The starting design is an antibody Fv that sits against the strands and loops of its target, the UPF0235 protein Dester_0017 from Desulfurobacterium. All structures and binding effects here come from computation rather than experiment.

Target sequence: MLQVKKKGEAIEIEVKVQPKASRNKIEKVEEGRLKIKVTVPPEGGKANQKIIELLSKALKVPKRDIDIVKGETSRIKVVRIEGVTLANLQEKLGVKVVKIS

Starting design: VH: DVQLQESGPSLVKPSQTLSLTCSVTGDSVSSGSWSWIRKFPGNRLEYMGYVGVDGGAVYNPSLKSRISITRDTSKNQYYLDLNSVTTEDTATYYCANGGGKYWGQGTLVTVSA VL: DIVLTQSPATLSVTPGNSVSLSCRASQSIDYHLHWYQQKSHESPRLLIKAATLLMSGIPSRFSGSGSGTDFTLSINSVETEDFGMYFCQQEDEYIKTFGGGTKLEIK

Backbone model:
């Protein structure tokens, strides 16, 4: 199940990046984290931009409301998302979610 | 670009309902959360609550018995209703998007007999 | 509720000098703190989110630091347009709270 923290109107999830994949795609949940494939290296701004683009499209949330708040240069990142509920996450990502705080 | 504009009365009598409208342009009110915040005389800010992406609302517990925040997606507007006001509800009322990046200009509402 | 204590209440500064504004939370809020500026007759303006993330369009002389309970907004070489109120705001719980503000004024 995707582990989610609720912070005010925002939620936080952990993302595990699989770099140098054949395509950019939101995958499945592994160990409480959302796995995301990107075609670029995990370090640097392009991977982060692609993650934000993928989440924005999937969740119907403007890119300006999605931030990487930890792990900007890491394969494990913390993503803050405004304007989405736990039910929306579950529905739009096709995953089961659990609130852990 | 996203713009928010408050509208409604500037003077309300005690015990009445304060009703404000926020008109949103440049974004859909159905995509994200939308908040009301007020600033009291003396510069104290209070977060009142929000309407979420699913149309459900969350309120500051101090206001829960008398506040309602709703939206109309066809008009791209959302609303504040605050019942049973007193002079202590005199404040500048702001609408803002959930992330706090976009704010209306604010509207002063005075509660007075 | 999480109480945010801002200090000092008023800070008088000559343009060109640098200042630091303090925000202290009554309990740990990790990095879930935001900074707003409000000039006279204007709406609040988000400067920094998540303690350290400078918003697009905000001058680089603004920076944020801290985590847990102690947070700082720094303004390097204050300019005349920087005078006004500064508020911190927490988002660790779903009901946001604001600090009491610091007034930055010309000395």

Residues are numbered sequentially along each chain, without an antibody numbering scheme. Heavy S33, S35, Y47 and Y50 gather around target E9, joined by light K96. Light Y31 and H32 hydrogen-bond to target E12, while light D30, E91 and D92 pair with target K70, R80 and K7, respectively. Each new design is built on, and compared with, the best so far, called the template.

What does heavy G32→L do in CDR-H1? Predicted binding is reduced. The glycine only grazes target G83, and the leucine design has no reliable placement, so the contacts offer no explanation.

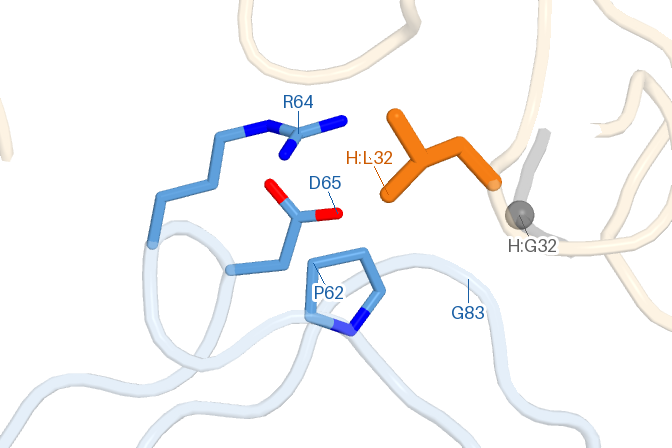
Heavy G32→L, overlaid on the earlier pose near target R64, D65 and G83, with the old side chain gray, the new one orange and the target's residues blue. Each close-up shows one of several predicted models, with close polar atoms joined by dashes; the description keeps to bonds found in a majority of the models.

How does light A50→L fare in CDR-L2? It underperforms in silico. Alanine just reaches target V69, and with leucine the complex cannot be modelled with confidence. Leucine may be too long for the space.

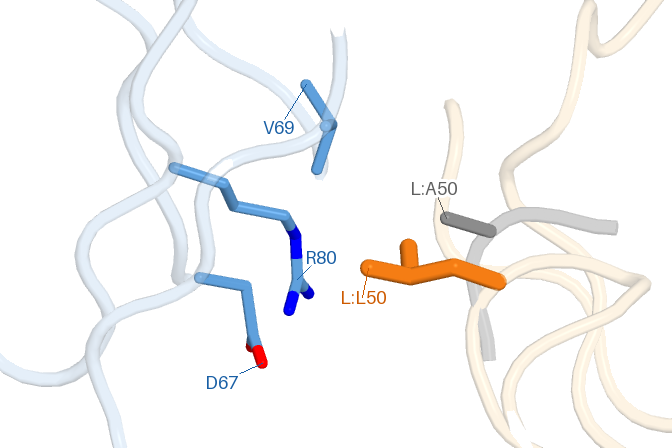
Light A50→L beside target D67, V69 and R80.

What about heavy S33→D/V53→N, in CDR-H1 and CDR-H2? Predicted affinity falls sharply. The serine hydrogen-bonds to target E9 and the valine rests on target G83, but the new design's position is uncertain. This pair alone cannot show which change is responsible.

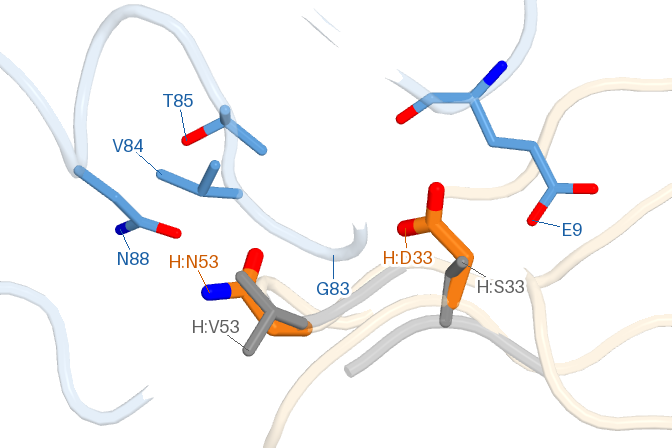
Heavy S33→D/V53→N, overlaid on the earlier pose near target E9, G83, V84 and T85.

Does light A50→V make a difference? Yes, predicted binding is improved, and this becomes the template. Where alanine brushes target V69, valine presses against both V69 and R80. Its compact branch seems to fill a gap without needing as much room as leucine.

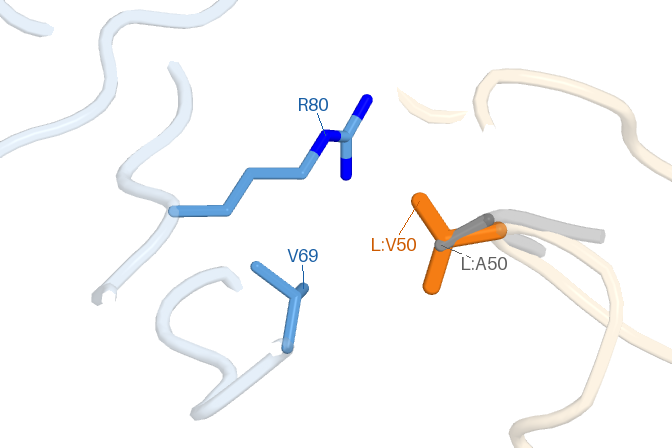
Light A50→V with target V69 and R80.

What happens with heavy Y50→E in CDR-H2? The predicted effect is strongly negative. The tyrosine lies against target E9, and the glutamate design finds no dependable pose. Losing the ring and placing an acid beside another acid could both contribute.

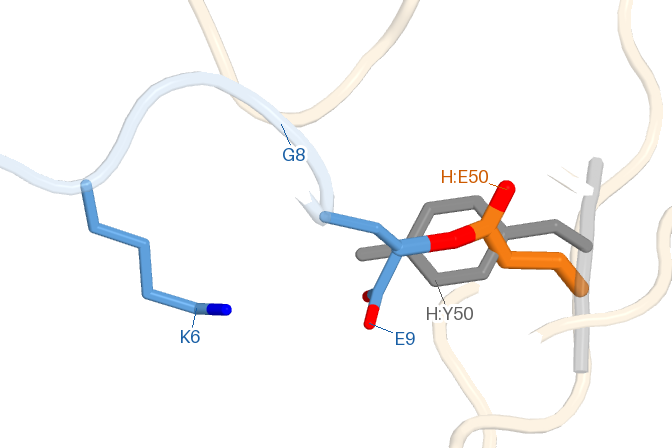
Heavy Y50→E near target K6, G8 and E9.

And heavy S33→D on its own? It is expected to be a much weaker binder. Serine's hydroxyl can donate a hydrogen bond to target E9, whereas aspartate would probably repel it, though no trustworthy structure emerges to check. This change could account for the earlier pair's result without any help from heavy V53→N.

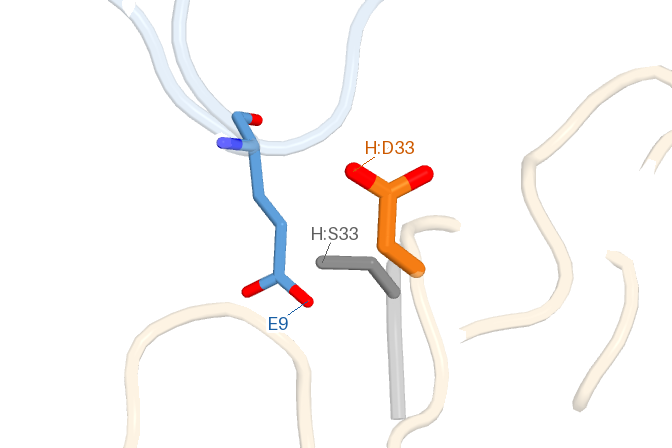
Heavy S33→D next to target E9.

Where does light Y94→D, in CDR-L3, lead? Predicted affinity rises, and the template takes on the change. The tyrosine has no lasting contact with the target, while aspartate forms a salt bridge with target K6. Heavy Y50 also gains a hydrogen bond to that lysine. Together these apparently outweigh a lost salt bridge between light E93 and target K99.

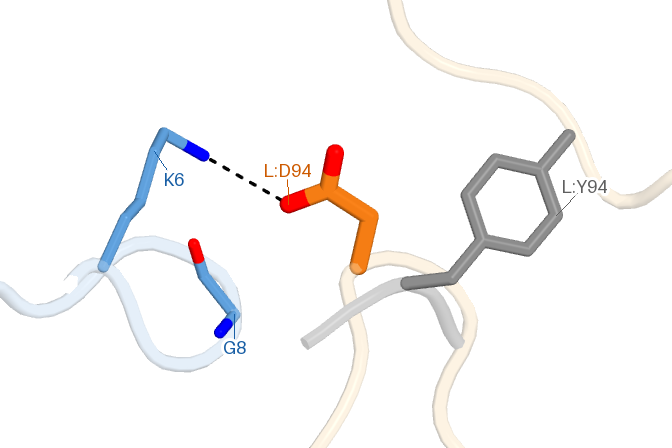
Light Y94→D with target K6 and G8.

How about heavy V53→F/light Y31→K, in CDR-H2 and CDR-L1? The pair underperforms badly in silico. Phenylalanine extends the valine's contact with target G83 to V84 and T85. The lysine, however, only skims target V69, giving up the tyrosine's hydrogen bond to E12 and its packing against E12, V69 and K70. That loss is the likelier cause, although neither change is tested alone.

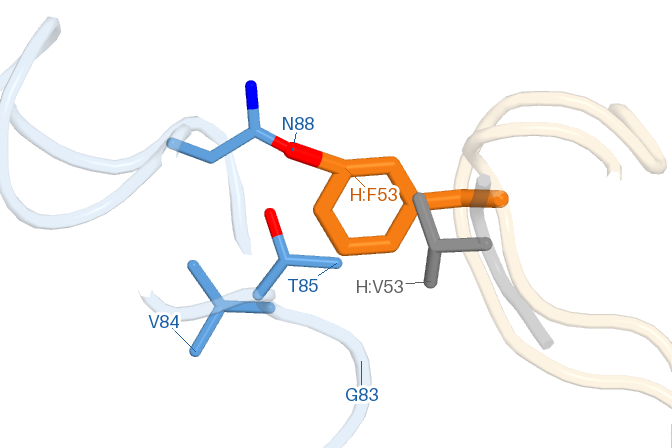
The heavy V53→F change of this pair, with target G83, V84, T85 and N88.

What does the reversal light V50→A do? Predicted binding is reduced, so valine stays. Alanine still meets target V69 but falls short of R80, supporting the idea that valine's extra reach matters.

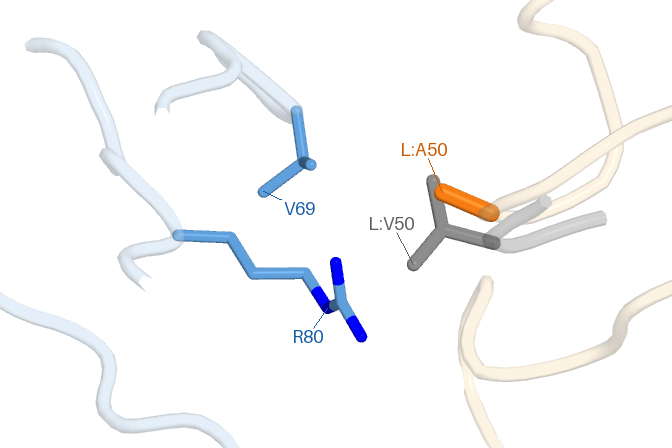
Light V50→A beside target V69 and R80.

What comes of light E93→M in CDR-L3? Predicted binding is essentially unchanged, and the template keeps its glutamate. Either residue makes only glancing contact with target G8, so this side chain seems to contribute little.

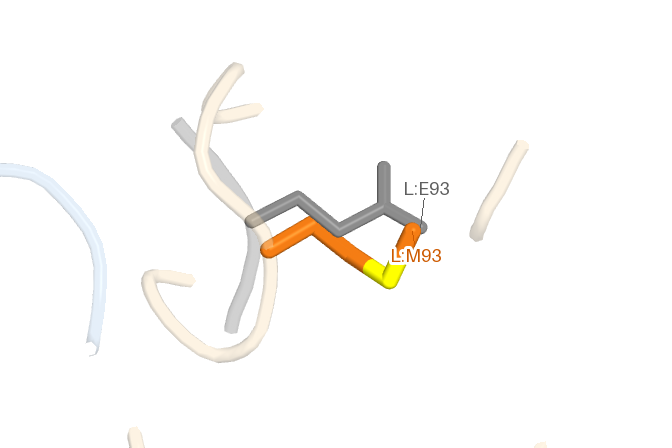
Light E93→M, with no target residue close enough to draw.

How does heavy S33→H compare? It outperforms the template in silico and replaces it. Serine here lies against target E9, and histidine spans both E9 and G83, suggesting that the ring covers more surface without adding a repelling acid. Nearby, heavy V53 shifts from target G83 to V84, heavy D27 pairs with target R64, and light K96 settles against target E9. Heavy Y50 loses its hydrogen bond to target K6.

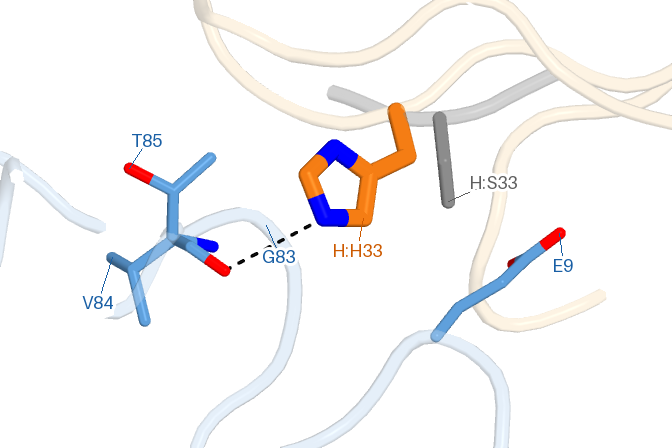
Heavy S33→H with target E9, G83, V84 and T85.

What is the effect of heavy V53→Q? The design is expected to be a weaker binder. Glutamine trades the valine's packing against target V84 for a hydrogen bond to target N88. A flexible polar link may be worth less here than a nonpolar contact.

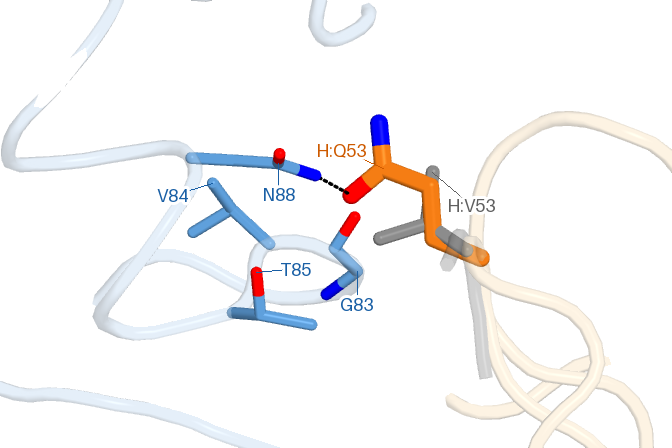
Heavy V53→Q near target G83, V84, T85 and N88.

And light V50→F? Predicted affinity drops steeply. Valine nestles against target V69 and R80, while the phenylalanine design cannot be placed reliably. Taken with alanine and leucine, this suggests a space that suits valine and crowds anything larger.

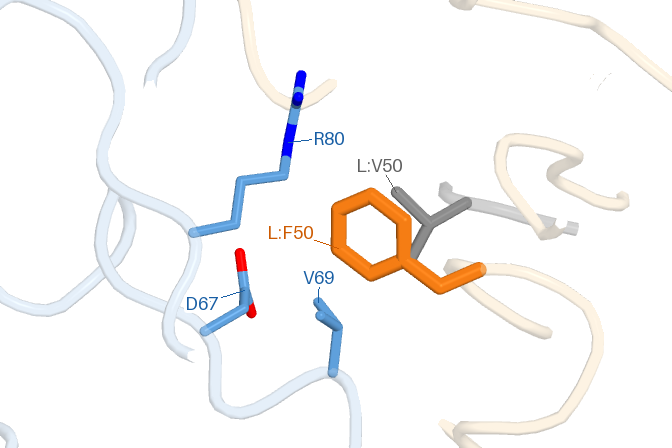
Light V50→F beside target D67, V69 and R80.

What happens with heavy G32→R/light H32→R, in CDR-H1 and CDR-L1? The predicted effect is positive, and both changes enter the template. Heavy R32 forms a salt bridge with target D65, where glycine merely brushed G83. Light R32 turns the histidine's hydrogen bond to target E12 into a salt bridge and stays against K7. Heavy Y50 regains target K6, and light K49 hydrogen-bonds to the backbone of target R64.

There are possible costs: heavy R32 lies near the like charge of target R64, and light R32 near target K5 and K7. Heavy D27, S35 and V53 also lose their contacts with target R64, E9 and V84, respectively. The new salt bridges plausibly compensate, but neither arginine can be credited separately.

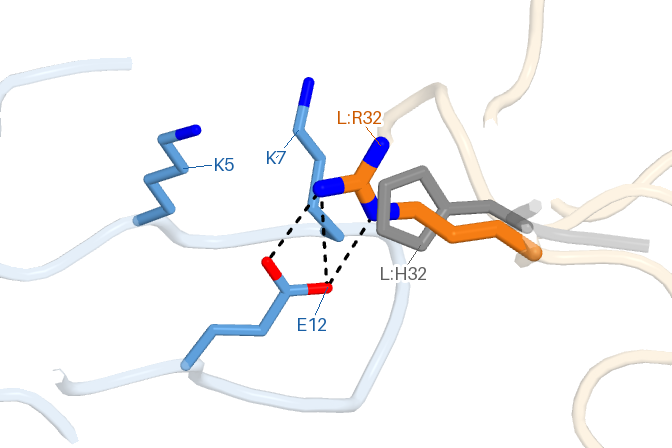
The light H32→R change of this pair, with target K5, K7 and E12.

How does light R32→P turn out? Predicted binding is greatly reduced, and the pose becomes uncertain. Proline cannot reproduce the arginine's salt bridge with target E12, is unlikely to reach K7, and may distort the loop's backbone.

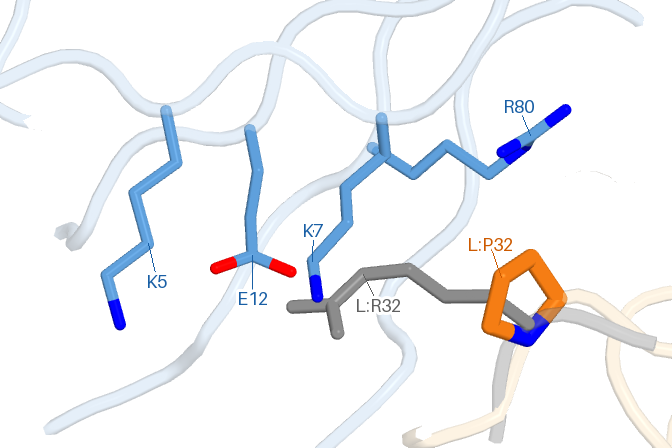
Light R32→P near target K5, K7, E12 and R80.

What does heavy S31→Y do in CDR-H1? Predicted affinity stays about level, so the serine remains. Both residues sit at the fringe of target G83. Heavy V53 recovers its contact with target V84, but the added ring finds no real partner.

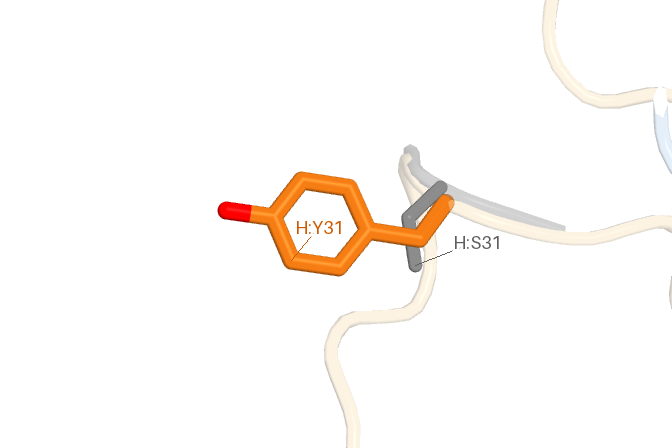
Heavy S31→Y, with no target residue near enough to be shown.

What about light Y31→W/H34→Y, both in CDR-L1? The predicted effect is negative. Tryptophan keeps the hydrogen bond to target E12 and broadens the packing from V69 and K70 to include E12 and V78. Light Y34 hydrogen-bonds to target R80, which the histidine scarcely reached, and light K49 gains packing against target D67. Yet salt bridges vanish between light D30 and target K70, and between light K49 and target E82. The larger rings may disturb their neighbours, though their separate effects are unknown.

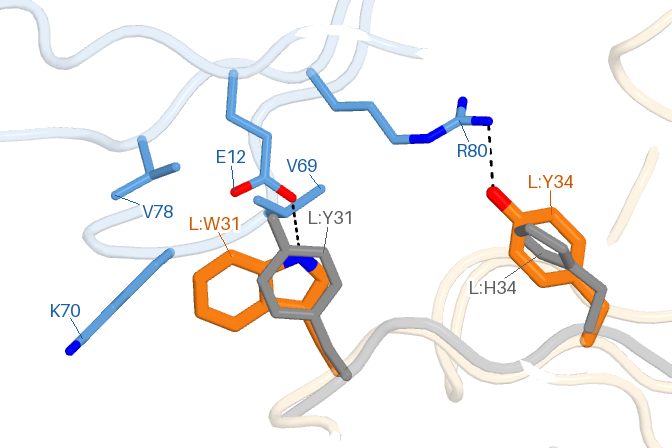
Light Y31→W/H34→Y with target E12, V69, K70, V78 and R80.

How does heavy H33→T fare? It underperforms in silico. Threonine keeps the contact with target E9 but loses G83. Heavy D54 also leaves target T85, and light E91 and E93 lose hydrogen bonds to the backbone of target E9 and G8. As with serine, a small side chain seems unable to span what histidine does.

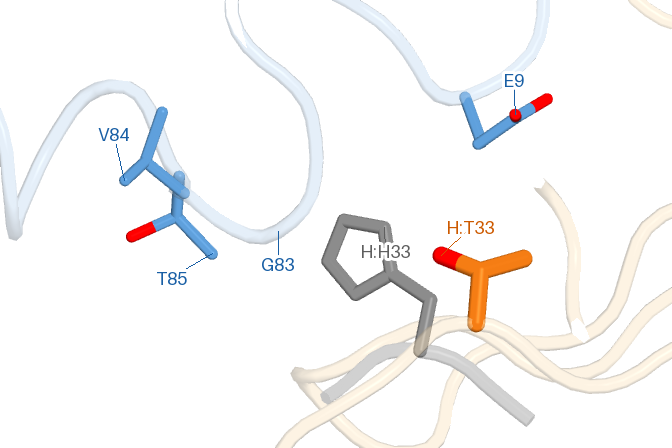
Heavy H33→T with target E9, G83, V84 and T85.

The best design overall therefore carries heavy G32→R/S33→H and light H32→R/A50→V/Y94→D. It is expected to be a much stronger binder than the starting design, and its interface is modelled with confidence.

Final design: VH: DVQLQESGPSLVKPSQTLSLTCSVTGDSVSSRHWSWIRKFPGNRLEYMGYVGVDGGAVYNPSLKSRISITRDTSKNQYYLDLNSVTTEDTATYYCANGGGKYWGQGTLVTVSA VL: DIVLTQSPATLSVTPGNSVSLSCRASQSIDYRLHWYQQKSHESPRLLIKVATLLMSGIPSRFSGSGSGTDFTLSINSVETEDFGMYFCQQEDEDIKTFGGGTKLEIK

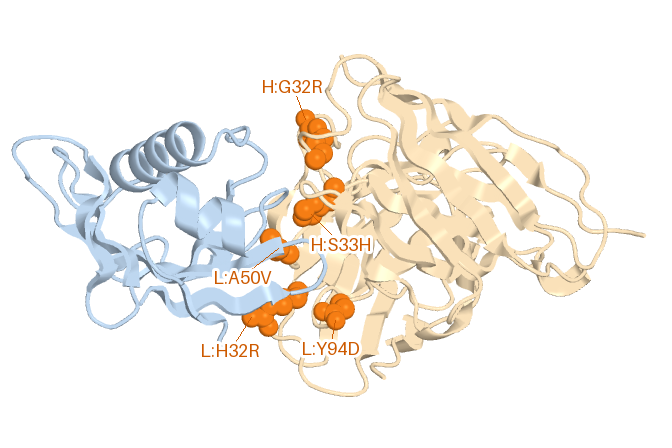
The whole final complex, with the target pale blue, the binder pale orange and the side chains that differ from the start as orange spheres.

For this target, the predictions favor matching a patchwork of charges. Target E9 is best met by histidine at heavy 33 and tyrosine at heavy 50, supported by heavy Y47 and light K96. The target's basic K6, K7, K70 and R80 take acids at light 94, 92, 30 and 91, respectively, while light K49 serves target D67 and E82. Arginines at heavy 32 and light 32, favored as a pair, reach target D65 and E12.

Between the charges, the predictions favor closely sized packing: valine at light 50 against target V69 and R80, tyrosine at light 31 over target V69 and K70, and valine rather than glutamine at heavy 53. Heavy 31 and light 93 tolerate the changes tried but gain nothing from them. The things to avoid are acids beside target E9, leucine or phenylalanine at light 50, leucine at heavy 32, proline at light 32, and extra bulk that comes at the expense of existing salt bridges.